# Tuning a nanobody against a DUF1934 protein

The nanobody in this study covers a surface built mostly from β-strands, where aliphatic and aromatic side chains lie among charged residues and neighbouring loops. That surface belongs to a DUF1934 domain-containing protein from the Terrabacteria group. All structures and outcomes here are computed, and none comes from a binding measurement.

Target sequence: MKAKIELRVGEQREKVISDGVGFYSKGRLRYFELDQKTKQEVWFDQDKIEIVRKGEVETRLRFRRFGLSSCEVNSQYGCMQVPVRLLKYEIYPLGIYLSYQMNEEDLYHFYWNIEPLG

Starting nanobody: QVQLQESGGGLVQPGGSLRLSCAASGSISRLNVMGWYRQTPGNQRELVATITSFGTTKYADSLKGRFTISRENAENTVYLQMNSLKPEDTAIYYCKYVYFEPFADPTDYWGQGTQVTVSS

Computed backbone of the complex, before any changes:
């Protein structure tokens, strides 16, 4: 079904990544970033979330409440397996919050808001 | 806002060796790729070698075996060891730094270039 999907990043939600019409179904989001060319797809349930960003490079994040999390960056320079650790993962009726650590130091905060379009 | 400082170029006889260095400073990412490209007059820059912050290397097919890329992550410095140099290796060698962050396209930064001349 069509939905307005907003993705903001940063502890204070300061950077807008996506804000436009995308597709929402149970456990799945599909939308473009602001440039209308870079695509993101999200698969999620109560225990795990997987995010794929298809831009100039392809980034695949997989977080699990119980088990190993992973980040894979595929580029013209090769594939990089980047250490990540899930910090917090909350699902709301029309939203998702995700925070994680990358490279044992950098912290990331993702906020999805979903507005179904009738 | 990454600055690159290249060094190690110069004049060398055929069969000789040179070691290029490139130090990155400024807003350094922990996820990056550093590398070397070269350019001759009238041609596009061509890949020489790249190395990721995790140590994965990539070389132009024709140069593998004679050139070795390495890096010192603590100093954000990449090196190119060039052995068995030939006149056709004469070019301007440019350092490249590729800044990655999650969920953004990478940003490329280039050095000013260092001349390598191989002639008798």

Numbering is sequential along each chain, with no antibody scheme applied. At the start, the binder's CDR1 lies against target M80, V82, N103 and E105, while CDR2 meets target Y77 and M80. CDR3 stretches from Y77 across to target R53, E56, Y108 and F110.

Each trial mutates the binder and compares the result with the reference, the best design up to that point. The starting nanobody is the first reference.

## 1. P106H

P106H in CDR3 decreases predicted affinity and is dropped. The proline rests against target E56 and V57, whereas histidine keeps V57 and trades E56 for Y77. Binder F100 also gains contact with V57. Proline restricts the backbone, so its removal may cost the loop some useful rigidity.

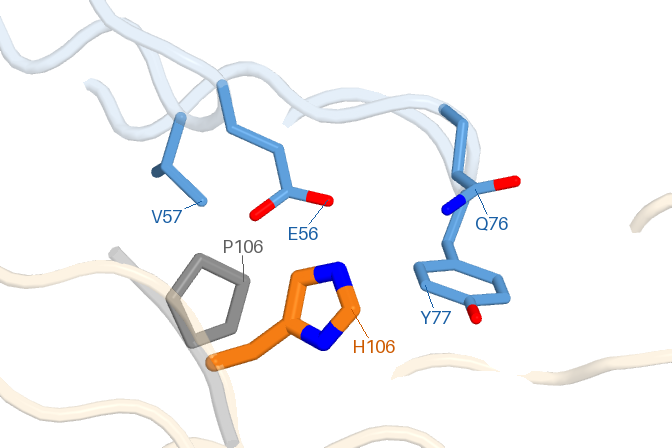
P106H near target E56, V57, Q76 and Y77, with the old side chain in gray, the new one in orange and target residues in blue. These views use one predicted model apiece and draw its polar contacts as dashes; some don't hold up in repeat predictions, and the text doesn't count them.

## 2. F54L

With F54L in CDR2, predicted affinity is about the same, and the reference stays. Phenylalanine touches target M80, V82 and P83, while leucine touches M80 and Q81. The aromatic ring appears dispensable here.

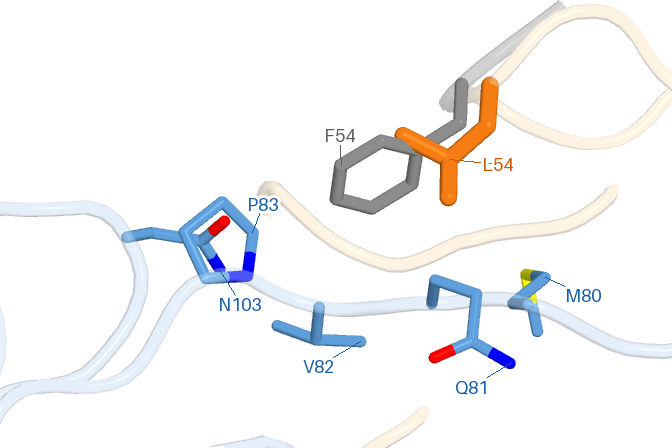
F54L beside target M80, Q81, V82 and P83.

## 3. R30K/T56S

R30K/T56S makes no real difference to predicted binding and is not kept. In CDR1, lysine preserves arginine's salt bridge to target E105 but loses contact with N103. In CDR2, threonine only grazes target C79, and serine has no steady partner. Both mutations are conservative, which probably explains why the pair is tolerated.

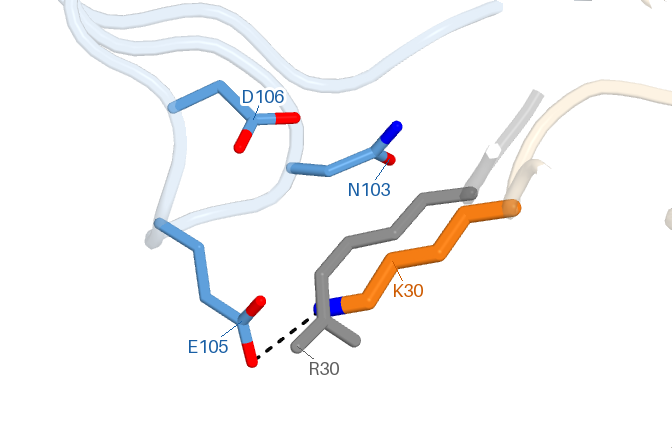
R30K with target N103, E105 and D106.

## 4. F103Y

The F103Y variant is predicted to bind better and becomes the reference. In CDR3, phenylalanine contacts target Q40, I51, R53, L61 and F110. Tyrosine keeps F110 but otherwise settles against V9, K15, I17 and Y108, adding a hydrogen bond to K15. The backbone hydrogen bond to target R53 survives.

One added hydroxyl thus comes with a different set of neighbours. The gain could reflect the new packing, the new hydrogen bond or both.

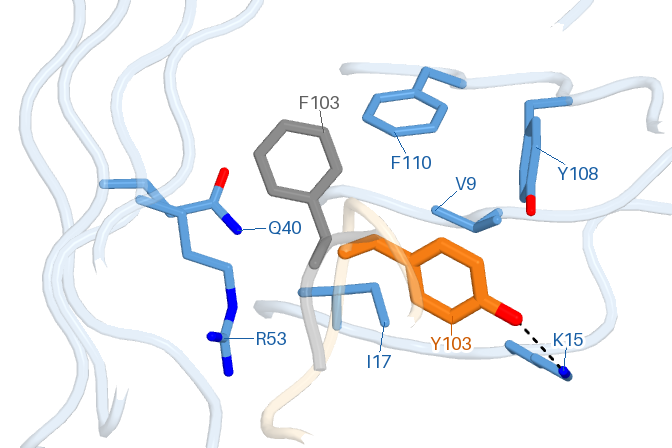
F103Y among target V9, K15, I17, Q40, R53, Y108 and F110.

## 5. D105K

Predicted affinity decreases sharply with D105K in CDR3, which is discarded. The aspartate forms a salt bridge with target R53 and a hydrogen bond to the backbone of target E56, and it lies against E56 despite their like charges. Lysine retains only a glancing contact with R53, and binder P106 loses E56 as well. A positive charge beside arginine, with no side-chain acceptor left for hydrogen bonding, is a likely cause.

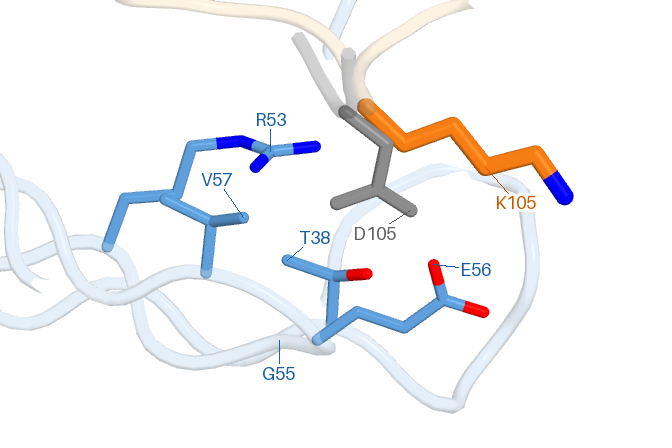
D105K near target R53, G55, E56 and V57.

## 6. T52I/D105Y

The double mutant T52I/D105Y is predicted to bind far worse and is set aside. In the reference, CDR2's T52 touches target M80, while D105 bonds to target R53 and E56. The mutant cannot be placed reliably on the target, so its contacts cannot be read, and this trial alone cannot divide the blame.

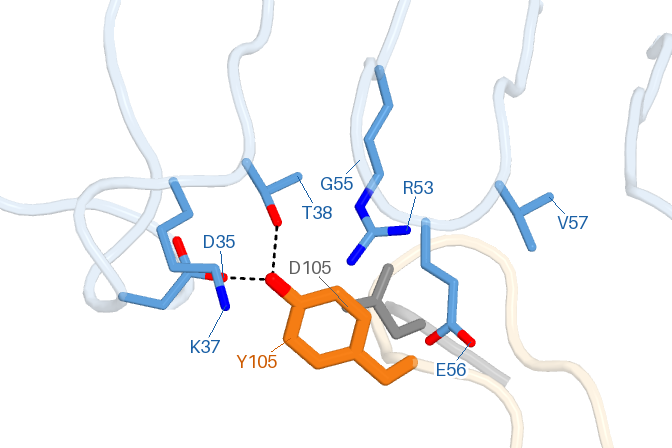
D105Y with target D35, K37, T38, R53 and E56.

## 7. D105Y

D105Y alone also brings a large decrease in predicted affinity and is rejected. Tyrosine still touches target E56 and finds a hydrogen bond to target D35, but the links to R53 and the E56 backbone disappear. Binder F100 also loses target Y77, and binder Y103 loses its hydrogen bond to K15.

The bulky ring seems to unsettle the wider loop. This mutation could account for the previous result, leaving the effect of T52I unknown.

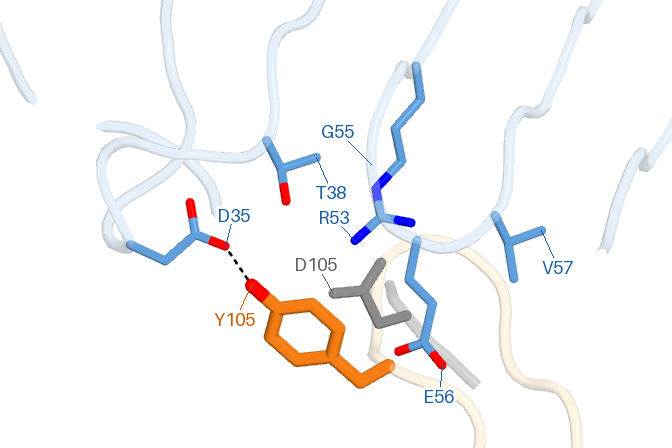
D105Y beside target D35, T38, R53 and E56.

## 8. Y103I

Y103I leaves predicted affinity roughly unchanged, so tyrosine stays. Isoleucine touches the same target residues, V9, K15, I17, Y108 and F110, without the hydrogen bonds to K15 and R53. Binder P106 loses contact with target E56.

Tyrosine and isoleucine share a patch that the original phenylalanine largely missed. This suggests that covering the patch matters more than the hydrogen bonds do.

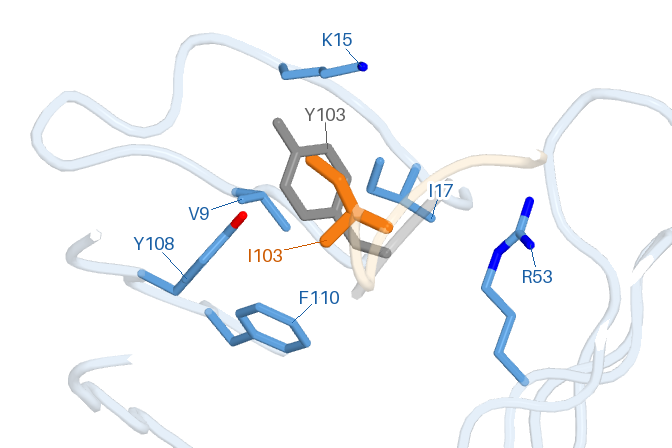
Y103I among target V9, K15, I17, R53, Y108 and F110.

## 9. F100N

With F100N in CDR3, the nanobody is predicted to bind worse, and the mutation is dropped. Phenylalanine nestles among target V57, V73, S75, Y77 and M80, whereas asparagine only brushes V57, V73 and M80. Binder R30, L31 and V33 pick up contacts with target V82, M102 and M80, respectively, without making up the loss. A small polar amide probably leaves this largely nonpolar site underfilled.

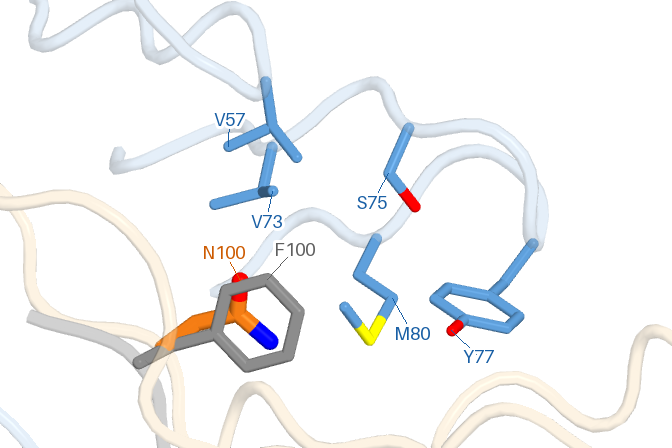
F100N surrounded by target V57, V73, S75, Y77 and M80.

## 10. R30I/K58I

Predicted affinity increases with R30I/K58I, and both mutations enter the reference. At position 30, isoleucine gives up the salt bridge to target E105 and lies against M102, N103 and E105. At position 58 in CDR2, isoleucine keeps contact with target Y77 but loses lysine's hydrogen bond to the Q76 backbone.

Elsewhere, binder L31 gains target M102, P102 gains target L61, and P106 loses target E56. Exposed polar bonds compete with water, so trading them for nonpolar contact can pay off. Neither mutation can be credited alone.

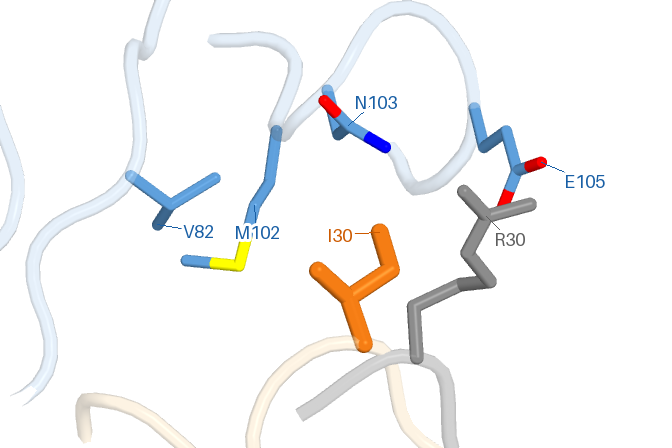
R30I near target V82, M102, N103 and E105.

## 11. I30S

I30S is predicted to bind about as well as the reference, which is retained. Serine loses isoleucine's contacts with target M102 and E105, but still touches N103, makes a backbone hydrogen bond with it and bonds to target D106. Binder F54 gains target P83, while P102 loses L61. Position 30 apparently does not require a hydrophobic side chain.

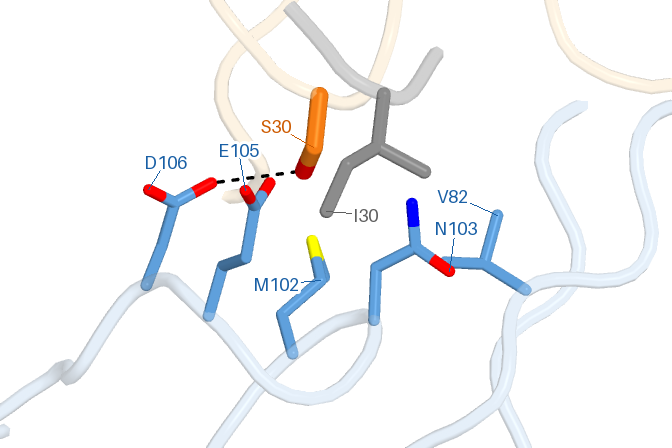
I30S with target V82, M102, N103, E105 and D106.

## 12. F54V

F54V increases predicted affinity and is carried forward. Phenylalanine touches target M80 and V82 in the reference, while valine touches only M80. The contacts do not explain the gain. A compact, β-branched residue may suit CDR2 in a way that leucine, neutral in an earlier background, does not.

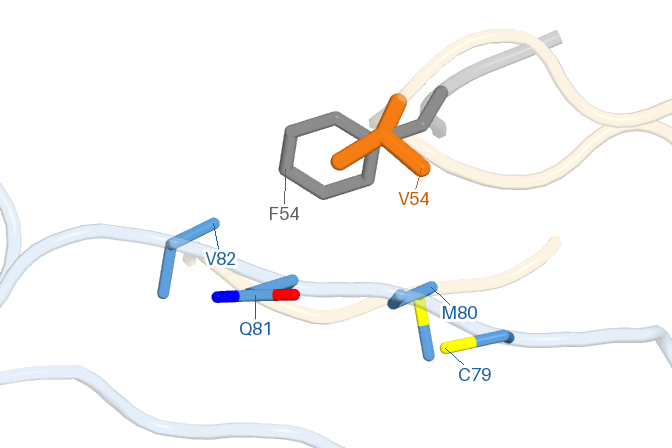
F54V beside target C79, M80, Q81 and V82.

## 13. S53R

Predicted binding holds level with S53R in CDR2, and the mutation is not adopted. The binder's serine skims target M80, and its replacement skims M80, V82 and N103. The longer side chain forms no salt bridge or firm contact, suggesting that this position is peripheral.

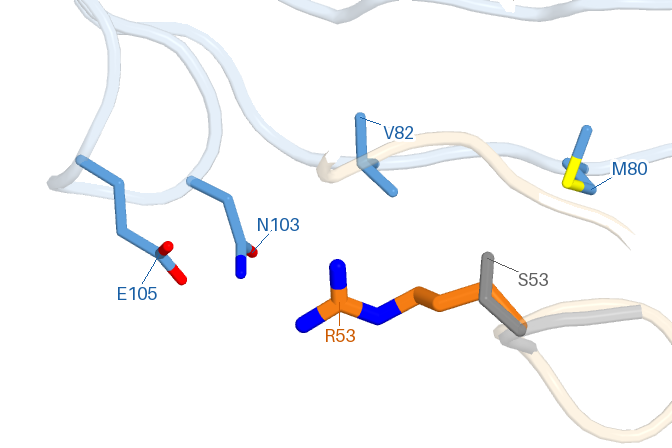
Binder S53R near target M80, V82, N103 and E105.

## 14. I30L

I30L has little effect on predicted affinity, so the reference stands. Isoleucine, now touching target M102, N103 and D106, gives way to a leucine against V82 and M102. The two isomers seem to find comparable footing.

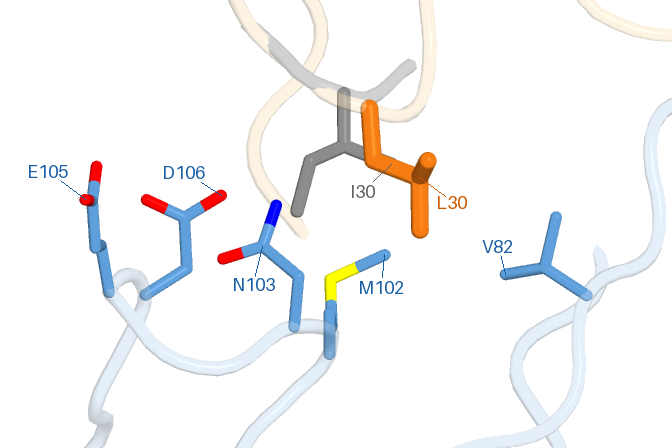
I30L with target V82, M102, N103, E105 and D106.

## 15. I30Q/T52G

The I30Q/T52G variant is predicted to bind worse and is discarded. Glutamine loses target M102, but hydrogen-bonds to N103 and E105 and still touches D106. At position 52, threonine lies against target Y77 and M80, whereas glycine hardly reaches M80.

Given the tolerance of position 30, lost packing or added flexibility at 52 is the likelier cause, although neither mutation is tested alone.

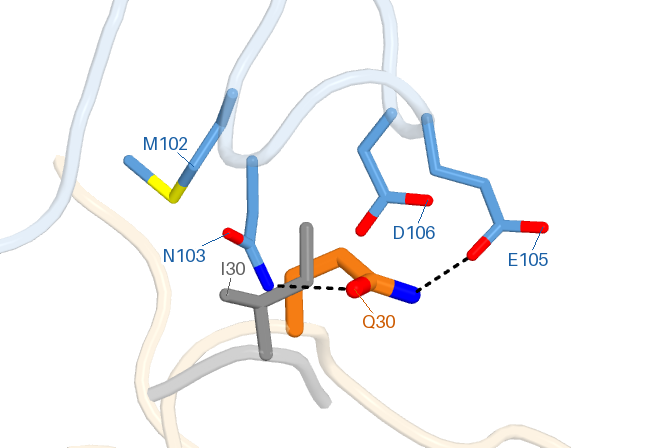
I30Q near target M102, N103, E105 and D106.

## 16. Y103K/A104M

Y103K/A104M in CDR3 decreases predicted affinity and is not kept. Lysine retains target V9 and the backbone hydrogen bond to R53, but loses tyrosine's contacts with K15, Y108 and F110. Methionine adds only a faint touch on K15 to alanine's faint touch on R53. Binder P102 trades target Y108 for C71, and I30 loses D106.

Uncovering the aromatic patch and placing a positive charge near K15 are plausible costs, but A104M may contribute too.

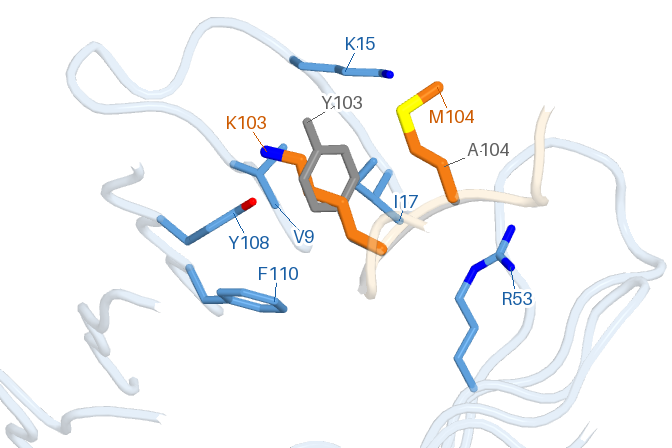
Y103K/A104M with target V9, K15, I17, R53, Y108 and F110.

## 17. D105N

Predicted affinity is essentially unchanged by D105N, and aspartate remains. Asparagine replaces the salt bridge to target R53 with a hydrogen bond, while preserving both the contact with E56 and the bond to its backbone.

Together with the lysine and tyrosine results, this suggests that compact shape and hydrogen bonding matter more than negative charge. Relieving repulsion from E56 may also offset the weaker link to R53.

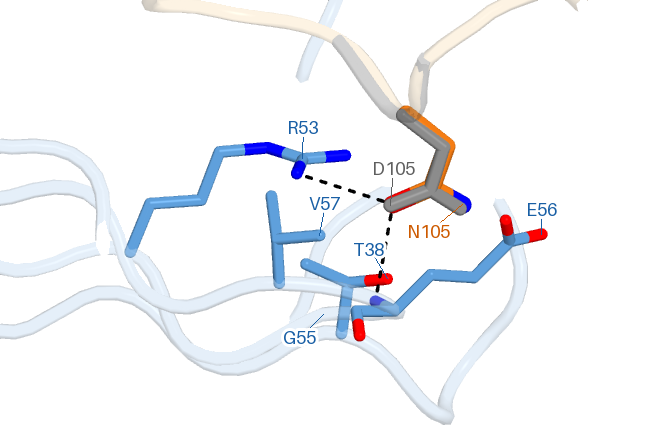
D105N beside target R53, G55, E56 and V57.

## 18. P102R

P102R in CDR3 is predicted to bind worse and is dropped. Proline sits against target L61, M102 and Y108, and arginine exchanges L61 for target Y100. Binder Y103 loses its packing with K15 and its backbone bond to R53, though it gains a bond to the backbone of target H109. Binder P106 regains E56, and I30 loses D106. Replacing a rigid ring with a long, charged side chain appears to disturb the neighbouring anchor.

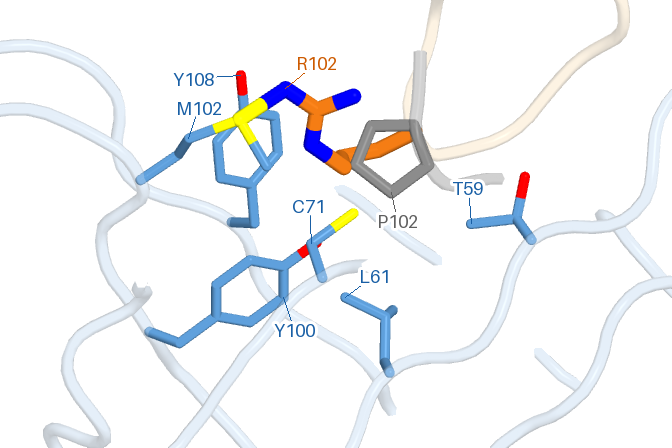
P102R among target T59, L61, C71, Y100, M102 and Y108.

## 19. I30F

With I30F, predicted binding is about the same, and the reference is kept. Phenylalanine preserves contact with target M102 and N103 and exchanges D106 for V82. There seems to be room for a ring, but no clear reward.

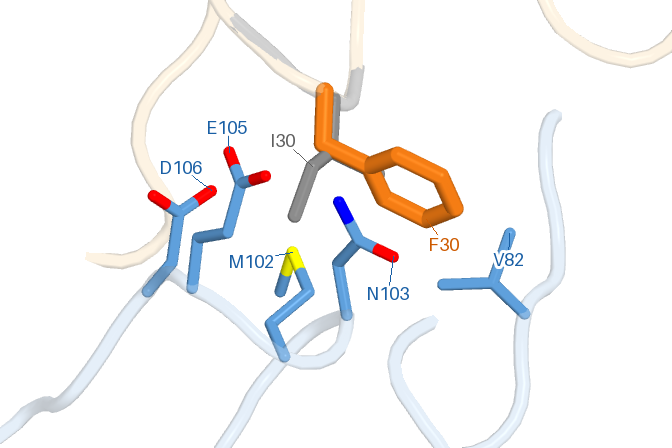
I30F near target V82, M102, N103, E105 and D106.

## The resulting design

The best design carries R30I/F54V/K58I/F103Y. It is predicted to bind far better than the starting nanobody, and its interface is modelled with confidence.

Final sequence: QVQLQESGGGLVQPGGSLRLSCAASGSISILNVMGWYRQTPGNQRELVATITSVGTTIYADSLKGRFTISRENAENTVYLQMNSLKPEDTAIYYCKYVYFEPYADPTDYWGQGTQVTVSS

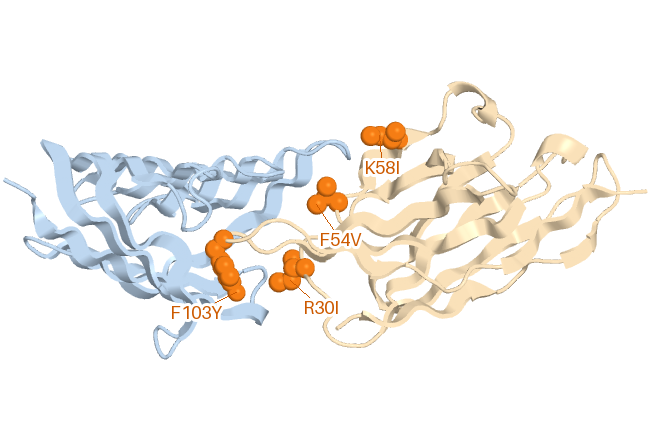
The final complex, with the target in pale blue, the binder in pale orange and side chains that differ from the start as orange spheres.

## What this target wants from a binder

The predictions favor an interface carried largely by CDR3. Binder position 100 suits a large hydrophobic side chain, here phenylalanine, between target V57, V73, Y77 and M80. Position 103 suits tyrosine or isoleucine against target V9, K15, Y108 and F110. Position 105 needs a compact hydrogen-bond acceptor, aspartate or asparagine, for target R53 and the E56 backbone. Prolines at 102 and 106 both outperform the replacements tried.

Around target Y77 and M80, the modelled interface favors mostly nonpolar cover from binder L31, V33, T50, T52, V54, I58 and V98, with K96 hydrogen-bonding to Y77. Of these, only V54 has a benefit shown in isolation. I58 helps as part of a pair, and the rest are supported mainly by their contacts. Binder position 30 accepts varied chemistry, and position 53 tolerates arginine without gain.

Above all, the predictions argue against lysine or tyrosine at binder position 105. They also disfavor asparagine at 100, arginine at 102 and histidine at 106. Glycine at 52 and lysine at 103 are suspect too, though each is seen only alongside another mutation.